Substitutions in a minibinder designed against a calcineurin-like phosphoesterase domain-containing protein

The target is a calcineurin-like phosphoesterase domain-containing protein from Planctomycetota.

Target sequence, possibly one domain of the protein: MTRVLNDCRLLPHRFALHVPSATAVLADVHLGYSAARQRLGDAVPNRTVAEELLSLHDAAQTNEIRALVVAGDIFEKGFDPLLYQQFIAVLAALDIKLLGLVPGNHDRGIDAVAQDVPLFAEGYDLAGWRIVHGDQPSAWQRSIAGHWHPAVRFQRRKVPCFLVKDEQLILPAFSLDAAGVDVGADPRWREWQRYAIWGDDVIHVN

Starting binder sequence: DTPDDLIERFFALGKDPNVSLKEFADSFNELMRRGLRSEEEIKALIVIVMHMMYRTRDDPEIYKMFEKLIDRAIDMYPEINR

Predicted complex (target, then binder):
Amino acid sequence: MTRVLNDCRLLPHRFALHVPSATAVLADVHLGYSAARQRLGDAVPNRTVAEELLSLHDAAQTNEIRALVVAGDIFEKGFDPLLYQQFIAVLAALDIKLLGLVPGNHDRGIDAVAQDVPLFAEGYDLAGWRIVHGDQPSAWQRSIAGHWHPAVRFQRRKVPCFLVKDEQLILPAFSLDAAGVDVGADPRWREWQRYAIWGDDVIHVN
Amino acid sequence: DTPDDLIERFFALGKDPNVSLKEFADSFNELMRRGLRSEEEIKALIVIVMHMMYRTRDDPEIYKMFEKLIDRAIDMYPEINR
């Protein structure tokens, strides 16, 4: 049993819940993705921020979630004040306190919100867990990261997964639009345990 | 009626699996006509519309109606200064 599974609940809603602090940790929200694809002529529905966060609402019905840390890539094409306002409004409506944002590669201009919510460029410390975006190595033993969009290939589909090794957790992308990167095709992840999201279940698949 | 009473009734209506969509739409419009503007009323509105979006996600025409309602509700929420 890893330290990850002792402290954290891996949810089929594409995020981890740090149970002792009732704090959700998610990454790779990519707000504005559907609008960007529609500008390129793709036949993709334009999803509102409320739609993007619908799974968080659902998770909160059966889990105690009081707070949130975002482990990067909250926006698809950099800071958008309207999308940010909508994000904050939905979190406030859910009574979920946004504890901080760890900026990701897509979050150009996020400094504009520094007066409203703390930004943690070097990572957020959650009860001994170091929450980072994941695009750089971490010296900390206990870490939670995003960035990699891990998925497992099953039959003809990729499904999102969590990656776990020792005291390290890599989150699936929170975005419903992320295709994911097949972890089986990359030797980097061979020694990591894979927890695939299968409908309403999270299944250890190796 | 106090704002808390209206919120409780709206939540109860939204959680009733037997309520018709017409009853829900009429209740929503009544709340909007009364000019509910407290932060707590707007937050409650956002939550219950999100709940109805979840309940109706398999019916695209009905889901799209709530999709329009949620944008109206969010636009009422006091925002961080622009």
């Amino acid at each position: 049993m890893t330290r990850v599974l002792n402290d954290c609940r891996l949810l089929p809603h594409r995020f981890a819940l740090h149970v002792p602090s009732a704090t959700a940790v998610l990454a790779d929200v990519h707000l504005g993705y559907s609008a960007a694809r529609q500008r390129l002529g793709d036949a993709v529905p334009n999803r509102t921020v409320a739609e993007e966060l619908l799974s968080l609402h659902d998770a909160a019905q059966t889990n105690e979630i009081r707070a949130l840390v975002v482990a990067g890539d909250i926006f698809e094409k950099g800071f958008d004040p309207l999308l940010y306002q909508q994000f904050i409004a939905v979190l406030a409506a859910l009574d979920i306190k946004l504890l901080g944002l760890v900026p990701g590669n897509h979050d150009r201009g996020i400094d504009a919100v520094a007066q409203d919510v703390p930004l943690f460029a070097e990572g957020y410390d959650l009860a001994g867990w170091r929450i980072v975006h994941g695009d750089q190595p971490s010296a900390w033993q206990r870490s939670i990261a995003g960035h990699w969009h891990p998925a497992v290939r099953f039959q003809r589909r990729k499904v999102p997964c969590f990656l776990v090794k020792d005291e390290q957790l890599i989150l699936p992308a929170f975005s419903l639009d992320a295709a994911g990167v097949d972890v089986g095709a990359d030797p980097r992840w061979r020694e990591w345990q894979r927890y695939a999201i299968w409908g309403d279940d999270v299944i250890h698949v190796n | 009626d106090t704002p808390d009473d209206l919120i409780e009734r709206f939540f109860a209506l939204g959680k009733d699996p037997n309520v018709s969509l017409k009853e829900f739409a009429d209740s929503f419009n009544e709340l909007m006509r009364r000019g509910l503007r407290s932060e707590e009323e707007i937050k409650a509105l956002i939550v219950i519309v999100m709940h109805m979006m979840y309940r109706t996600r398999d019916d695209p025409e009905i889901y799209k109606m709530f999709e329009k309602l949620i944008d109206r509700a969010i636009d009422m929420y006091p925002e961080i200064n622009r």

All structures and outcomes described here are computational predictions, and none comes from an experiment.

The first mutant, V47S+V49A, shrinks two valines in binder helix 3. Val47 rests against target Ala93, while Val49 has no lasting contact with the target. Compared with the starting design, which is the initial incumbent, the mutant is predicted to bind more weakly and is set aside. Its placement on the target is uncertain. The loss may reflect poorer coverage of Ala93, looser packing within the binder, or both.

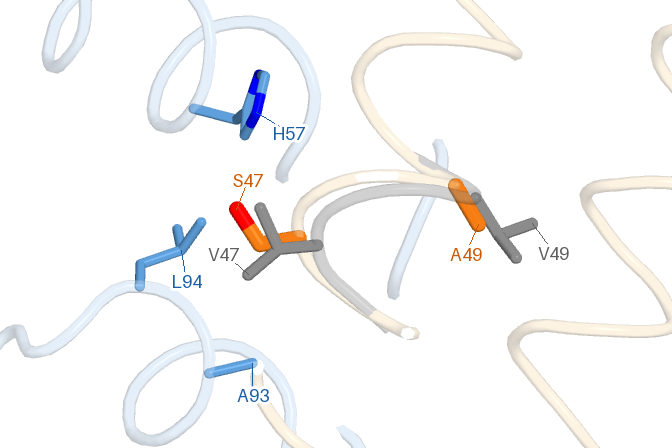
V47S+V49A near target His57, Ala93 and Leu94, with old side chains in gray, new ones in orange and target residues in blue. In every panel, a dashed line is a polar contact in that particular model; the text goes by what most predictions agree on, which may be fewer bonds.

In K43Y+I70L, the lysine being replaced lies across target Ala92 and Ala93 and forms a salt bridge with Asp95. Binder Ile70, in helix 4, touches target Ala50. Predicted engagement of the target wanes sharply. No reliable bound arrangement emerges. Tyrosine cannot reproduce the charge pair, which may matter, but its effect cannot be separated from that of the leucine.

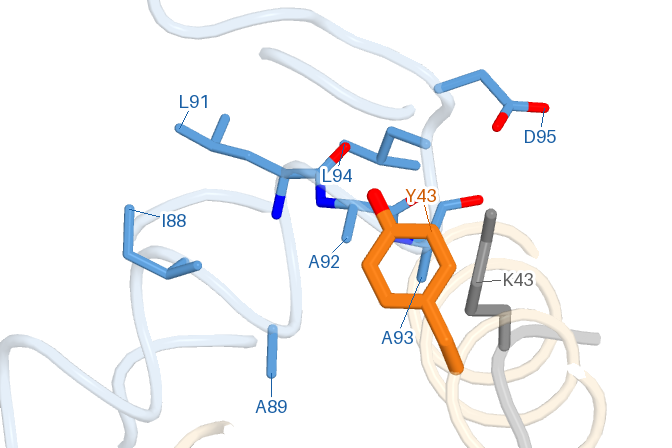
K43Y, superimposed on the incumbent's pose, with target residues including Ala92, Ala93 and Asp95.

K43S alters the same lysine alone, removing the long chain that reaches target Ala92, Ala93 and Asp95. When it is introduced into the incumbent, computed binding declines steeply, and the mutant has no well-defined position on the target. Serine is short and uncharged, so this design probably depends on the lysine's packing, its charge, or both.

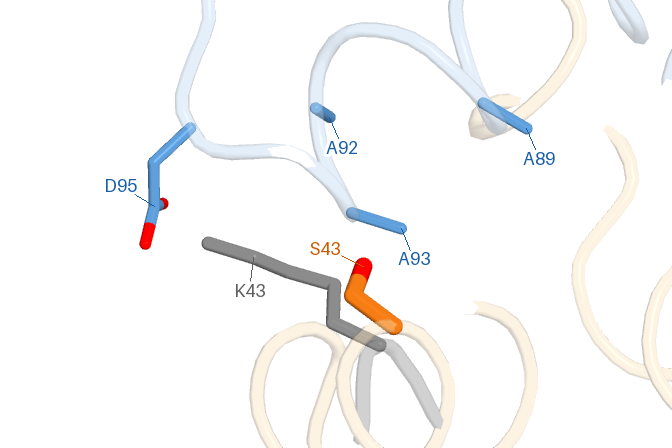
K43S, overlaid on the incumbent's pose, beside target Ala89, Ala92, Ala93 and Asp95.

Y54K+R82L replaces binder Tyr54, which leans on target Asp58, and the terminal loop residue Arg82, which has no regular partner on the target. Grafting the pair onto the incumbent loosens its predicted grip. The new contacts cannot be assigned with confidence. Lysine could in principle pair with Asp58, but a flexible charged chain may be a poor exchange for the packing surface of a ring. A contribution from R82L is not excluded.

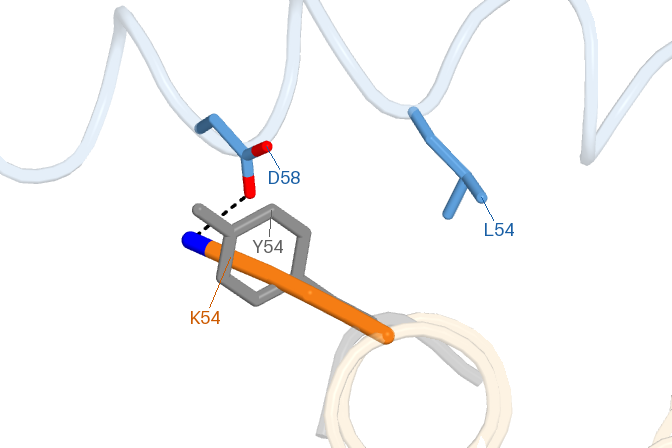
Y54K with target Leu54 and Asp58.

M50R+Y77I changes both contacting helices. Binder Met50 sits among target Ala50, Leu53, Leu54, His57 and Val90, and binder Tyr77 covers target Ala89 and Ala92. Against the incumbent, the mutant is expected to bind far more weakly. It yields no dependable model of the complex. Burying a charge in the largely nonpolar methionine site is a plausible cause, although the tyrosine ring is lost at the same time.

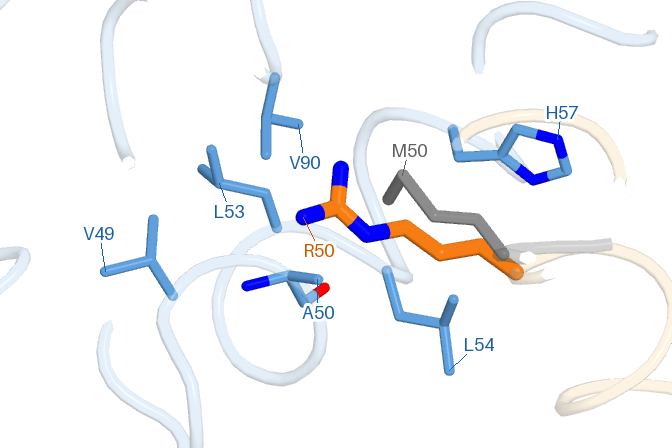
M50R, placed on the incumbent's pose, among target Val49, Ala50, Leu53, Leu54, His57 and Val90.

E79D shortens an acidic residue in binder helix 4 that makes no consistent contact with the target. Modelled engagement persists essentially unchanged, and the incumbent is retained. The aspartate keeps the charge and likewise stays off the target, which probably explains the tolerance.

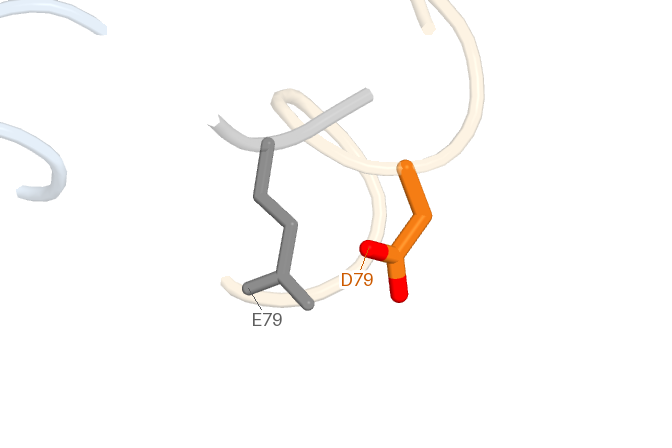
E79D, with the incumbent overlaid on the mutant's pose and no target residue near enough to draw.

Y63S+E67H alters two binder neighbors of target Glu51. Tyr63 lies against it and forms a hydrogen bond, whereas Glu67 touches it and brings a like charge close. With both substitutions introduced, predicted binding holds about steady, and neither is kept. Ser63 no longer holds the target, but His67 hydrogen-bonds to Glu51. The new bond and relief of repulsion may offset the missing tyrosine.

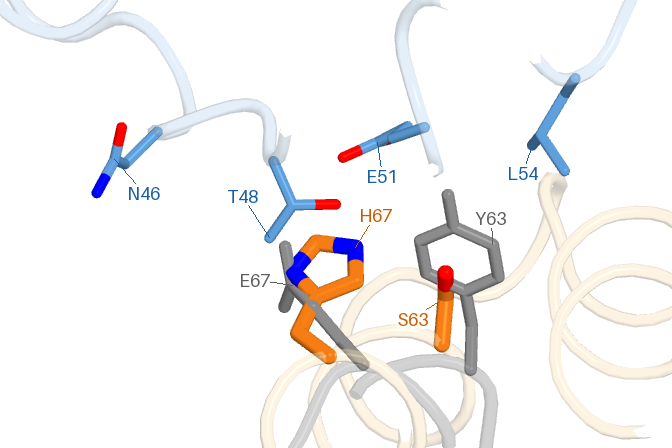
Y63S+E67H with target Asn46, Thr48, Glu51 and Leu54.

V47N puts an amide in place of the binder valine that touches target Ala93. Grafting it onto the incumbent improves the computed grip, and this mutant becomes the incumbent. Asn47 hydrogen-bonds to target His57 and to the backbone of Ala93. Asparagine appears to have the reach and geometry to link these polar groups. Polarity alone may be insufficient, since the shorter serine fares poorly here, albeit alongside V49A.

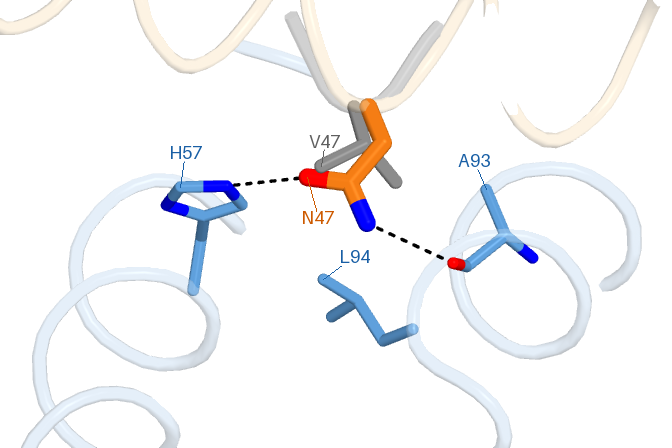
V47N with target His57, Ala93 and Leu94.

K43R keeps the positive charge of the binder lysine that spans target Ala92 and Ala93 and pairs with Asp95. Relative to the incumbent, now carrying Asn47, the mutant is predicted to bind much more weakly. Its binding mode is unresolved. The broad guanidinium group may suit this site less well than the lysine amine, but there are no dependable contacts to confirm this.

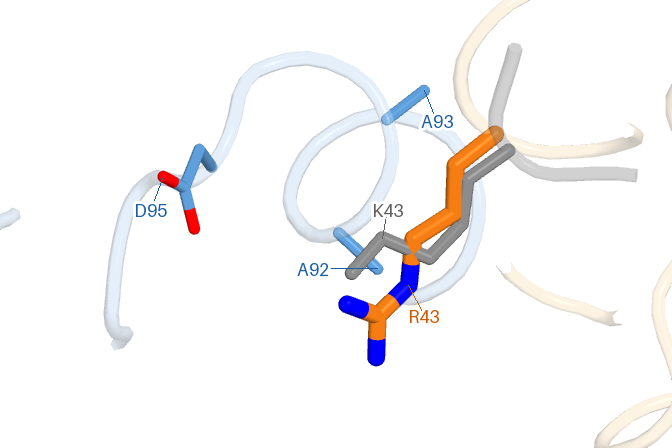
K43R beside target Ala92, Ala93 and Asp95.

R9L removes a charge from binder helix 1, at a position without sustained target contact. Predicted engagement stays much the same, so the substitution is not carried forward. Leu9 also remains outside the interface. Elsewhere, binder Met50 picks up target Leu53 and binder Met53 picks up target Leu54, with no evident benefit.

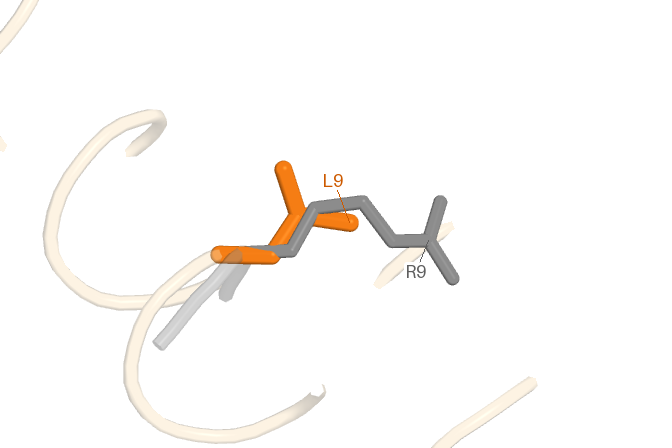
R9L, with the incumbent superimposed on the mutant's pose and no target residue within drawing range.

H51F+Y54F replaces binder His51, which only grazes target His57, and binder Tyr54, which in the incumbent contacts target Leu54 and Asp58 and hydrogen-bonds to the latter. When the two phenylalanines are introduced, modelled binding falls markedly, and the binder cannot be placed reliably. Losing the hydroxyl that bonds to Asp58 could be responsible, as could a larger, nonpolar ring beside His57.

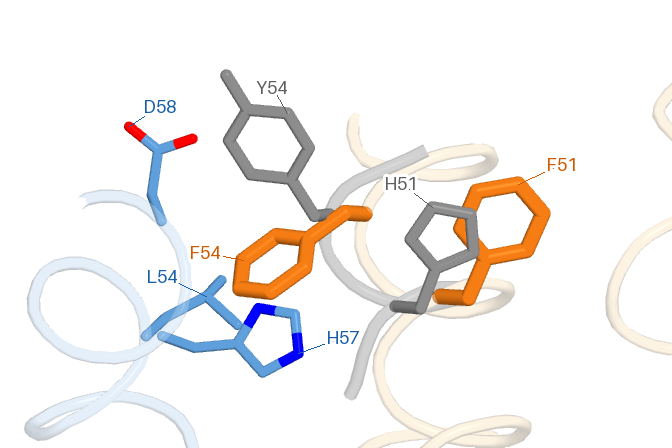
H51F+Y54F, overlaid on the incumbent's pose, with target Leu54, His57 and Asp58.

I46L+D75E makes two conservative exchanges. Binder Ile46 presses against target Ala93, and binder Asp75 brushes target Gln86. Adding the pair to the incumbent greatly loosens its predicted grip. No trustworthy contacts are available to explain so large an effect. The fit against Ala93 may depend on the branching of isoleucine, or the longer glutamate may interfere near Gln86.

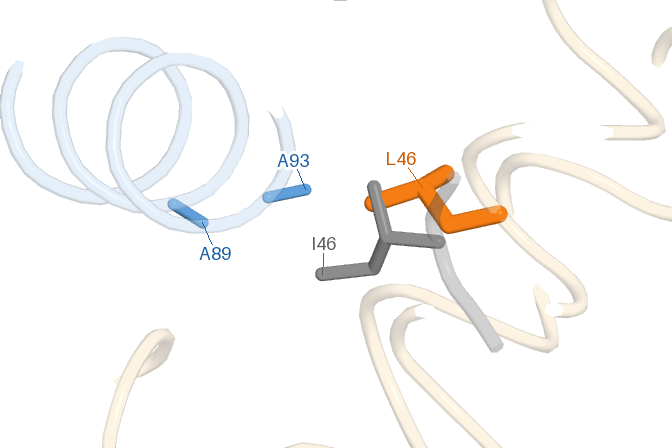
I46L with target Ala89 and Ala93.

K43R+P78I again replaces the binder lysine that contacts target Ala92, Ala93 and Asp95, this time with Pro78, a helix 4 residue lacking a stable target contact. Versus the incumbent, the mutant is predicted to bind far more tightly, and both substitutions are carried forward. Arg43 still lies on the two alanines but lacks the salt bridge. Ile78 settles against target Gln85 and Gln86, and binder Met53 gains contact with target Leu54.

Because K43R alone is strongly unfavorable in the same incumbent, the turnaround can be traced to P78I. Isoleucine probably extends the interface over the methylene groups of the glutamines, and removing proline may also regularize the end of the helix. The salt bridge is evidently dispensable in this setting. Whether lysine would outperform arginine alongside Ile78 is untested.

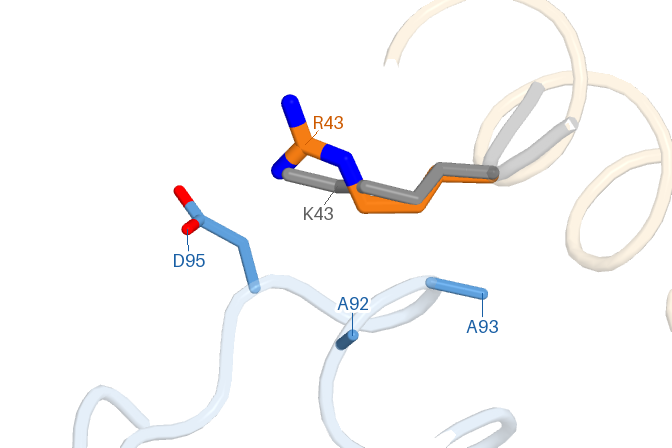
K43R in the K43R+P78I mutant, with target Ala92, Ala93 and Asp95.

M53D+Y77L replaces binder Met53, now resting on target Leu54, and binder Tyr77, which still covers target Ala89 and Ala92. Computed engagement wanes severely, leaving no convincing bound structure. Aspartate would give up nonpolar contact and bring a negative charge near target Glu51, while leucine may cover the alanines less well than a ring. Either could account for the loss.

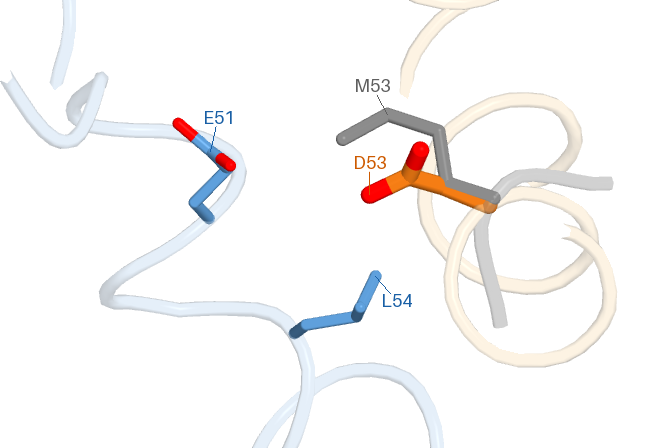
M53D, superimposed on the incumbent's pose, with target Glu51 and Leu54.

E67V+I70S changes binder Glu67, still against the like-charged target Glu51, and binder Ile70, which contacts target Ala50. When the pair is introduced, predicted binding improves, and the mutant becomes the incumbent. Val67 sits against Glu51, whereas Ser70 only skims Ala50. Binder Met53 adds contacts with both of these target residues, and binder Asn47 loses its bond to the backbone of target Ala93. Relief of charge repulsion is a likely contributor, and the small serine may leave room for Met53, but neither substitution is tested alone.

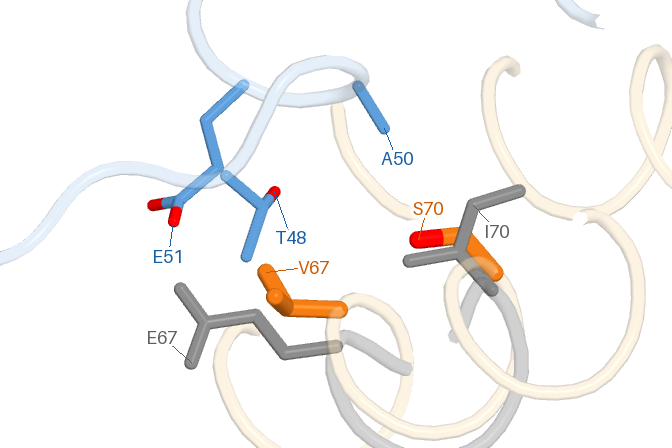
E67V+I70S with target Thr48, Ala50 and Glu51.

The best design overall carries K43R+V47N+E67V+I70S+P78I. It is predicted to bind far better than the starting design, and its interface is modelled with confidence.

Final binder sequence: DTPDDLIERFFALGKDPNVSLKEFADSFNELMRRGLRSEEEIRALINIVMHMMYRTRDDPEIYKMFVKLSDRAIDMYIEINR

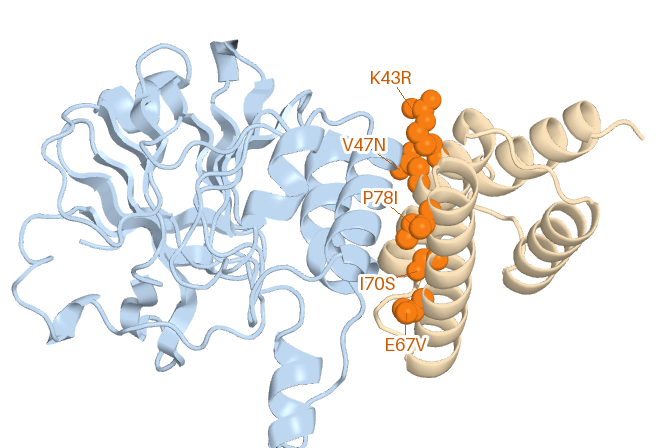
The whole final complex, with the target in pale blue, the binder in pale orange and side chains that differ from the start as orange spheres.

The predictions favor a binder whose helices 3 and 4 cover the target's exposed nonpolar surface and supply hydrogen bonds around it. At the center, binder Met50 and Met53 provide flexible hydrophobic chains that together cover target Ala50, Leu54 and Val90. Target Ala89, Ala92 and Ala93 are served by binder Ile46, the ring of Tyr77 and a long basic chain at position 43, where arginine is tolerated only alongside Ile78. That isoleucine, reaching target Gln85 and Gln86, and the amide of binder Asn47, bonding to target His57, are the best-supported gains. Binder Asp71 and Ile74 add contacts with target Thr48 and Gln86, respectively.

On the target's acidic side, the predictions favor binder Tyr54 and Tyr63 as hydrogen-bond partners for target Asp58 and Glu51, respectively, with an uncharged residue at binder position 67. Tyr63 appears replaceable when His67 supplies the bond. They argue against shortening binder residue 43 to serine. Less certainly, because the evidence comes from paired substitutions, they also disfavor charges at binder positions 50 and 53, reshaping Ile46, and giving up the tyrosines at positions 54 and 77.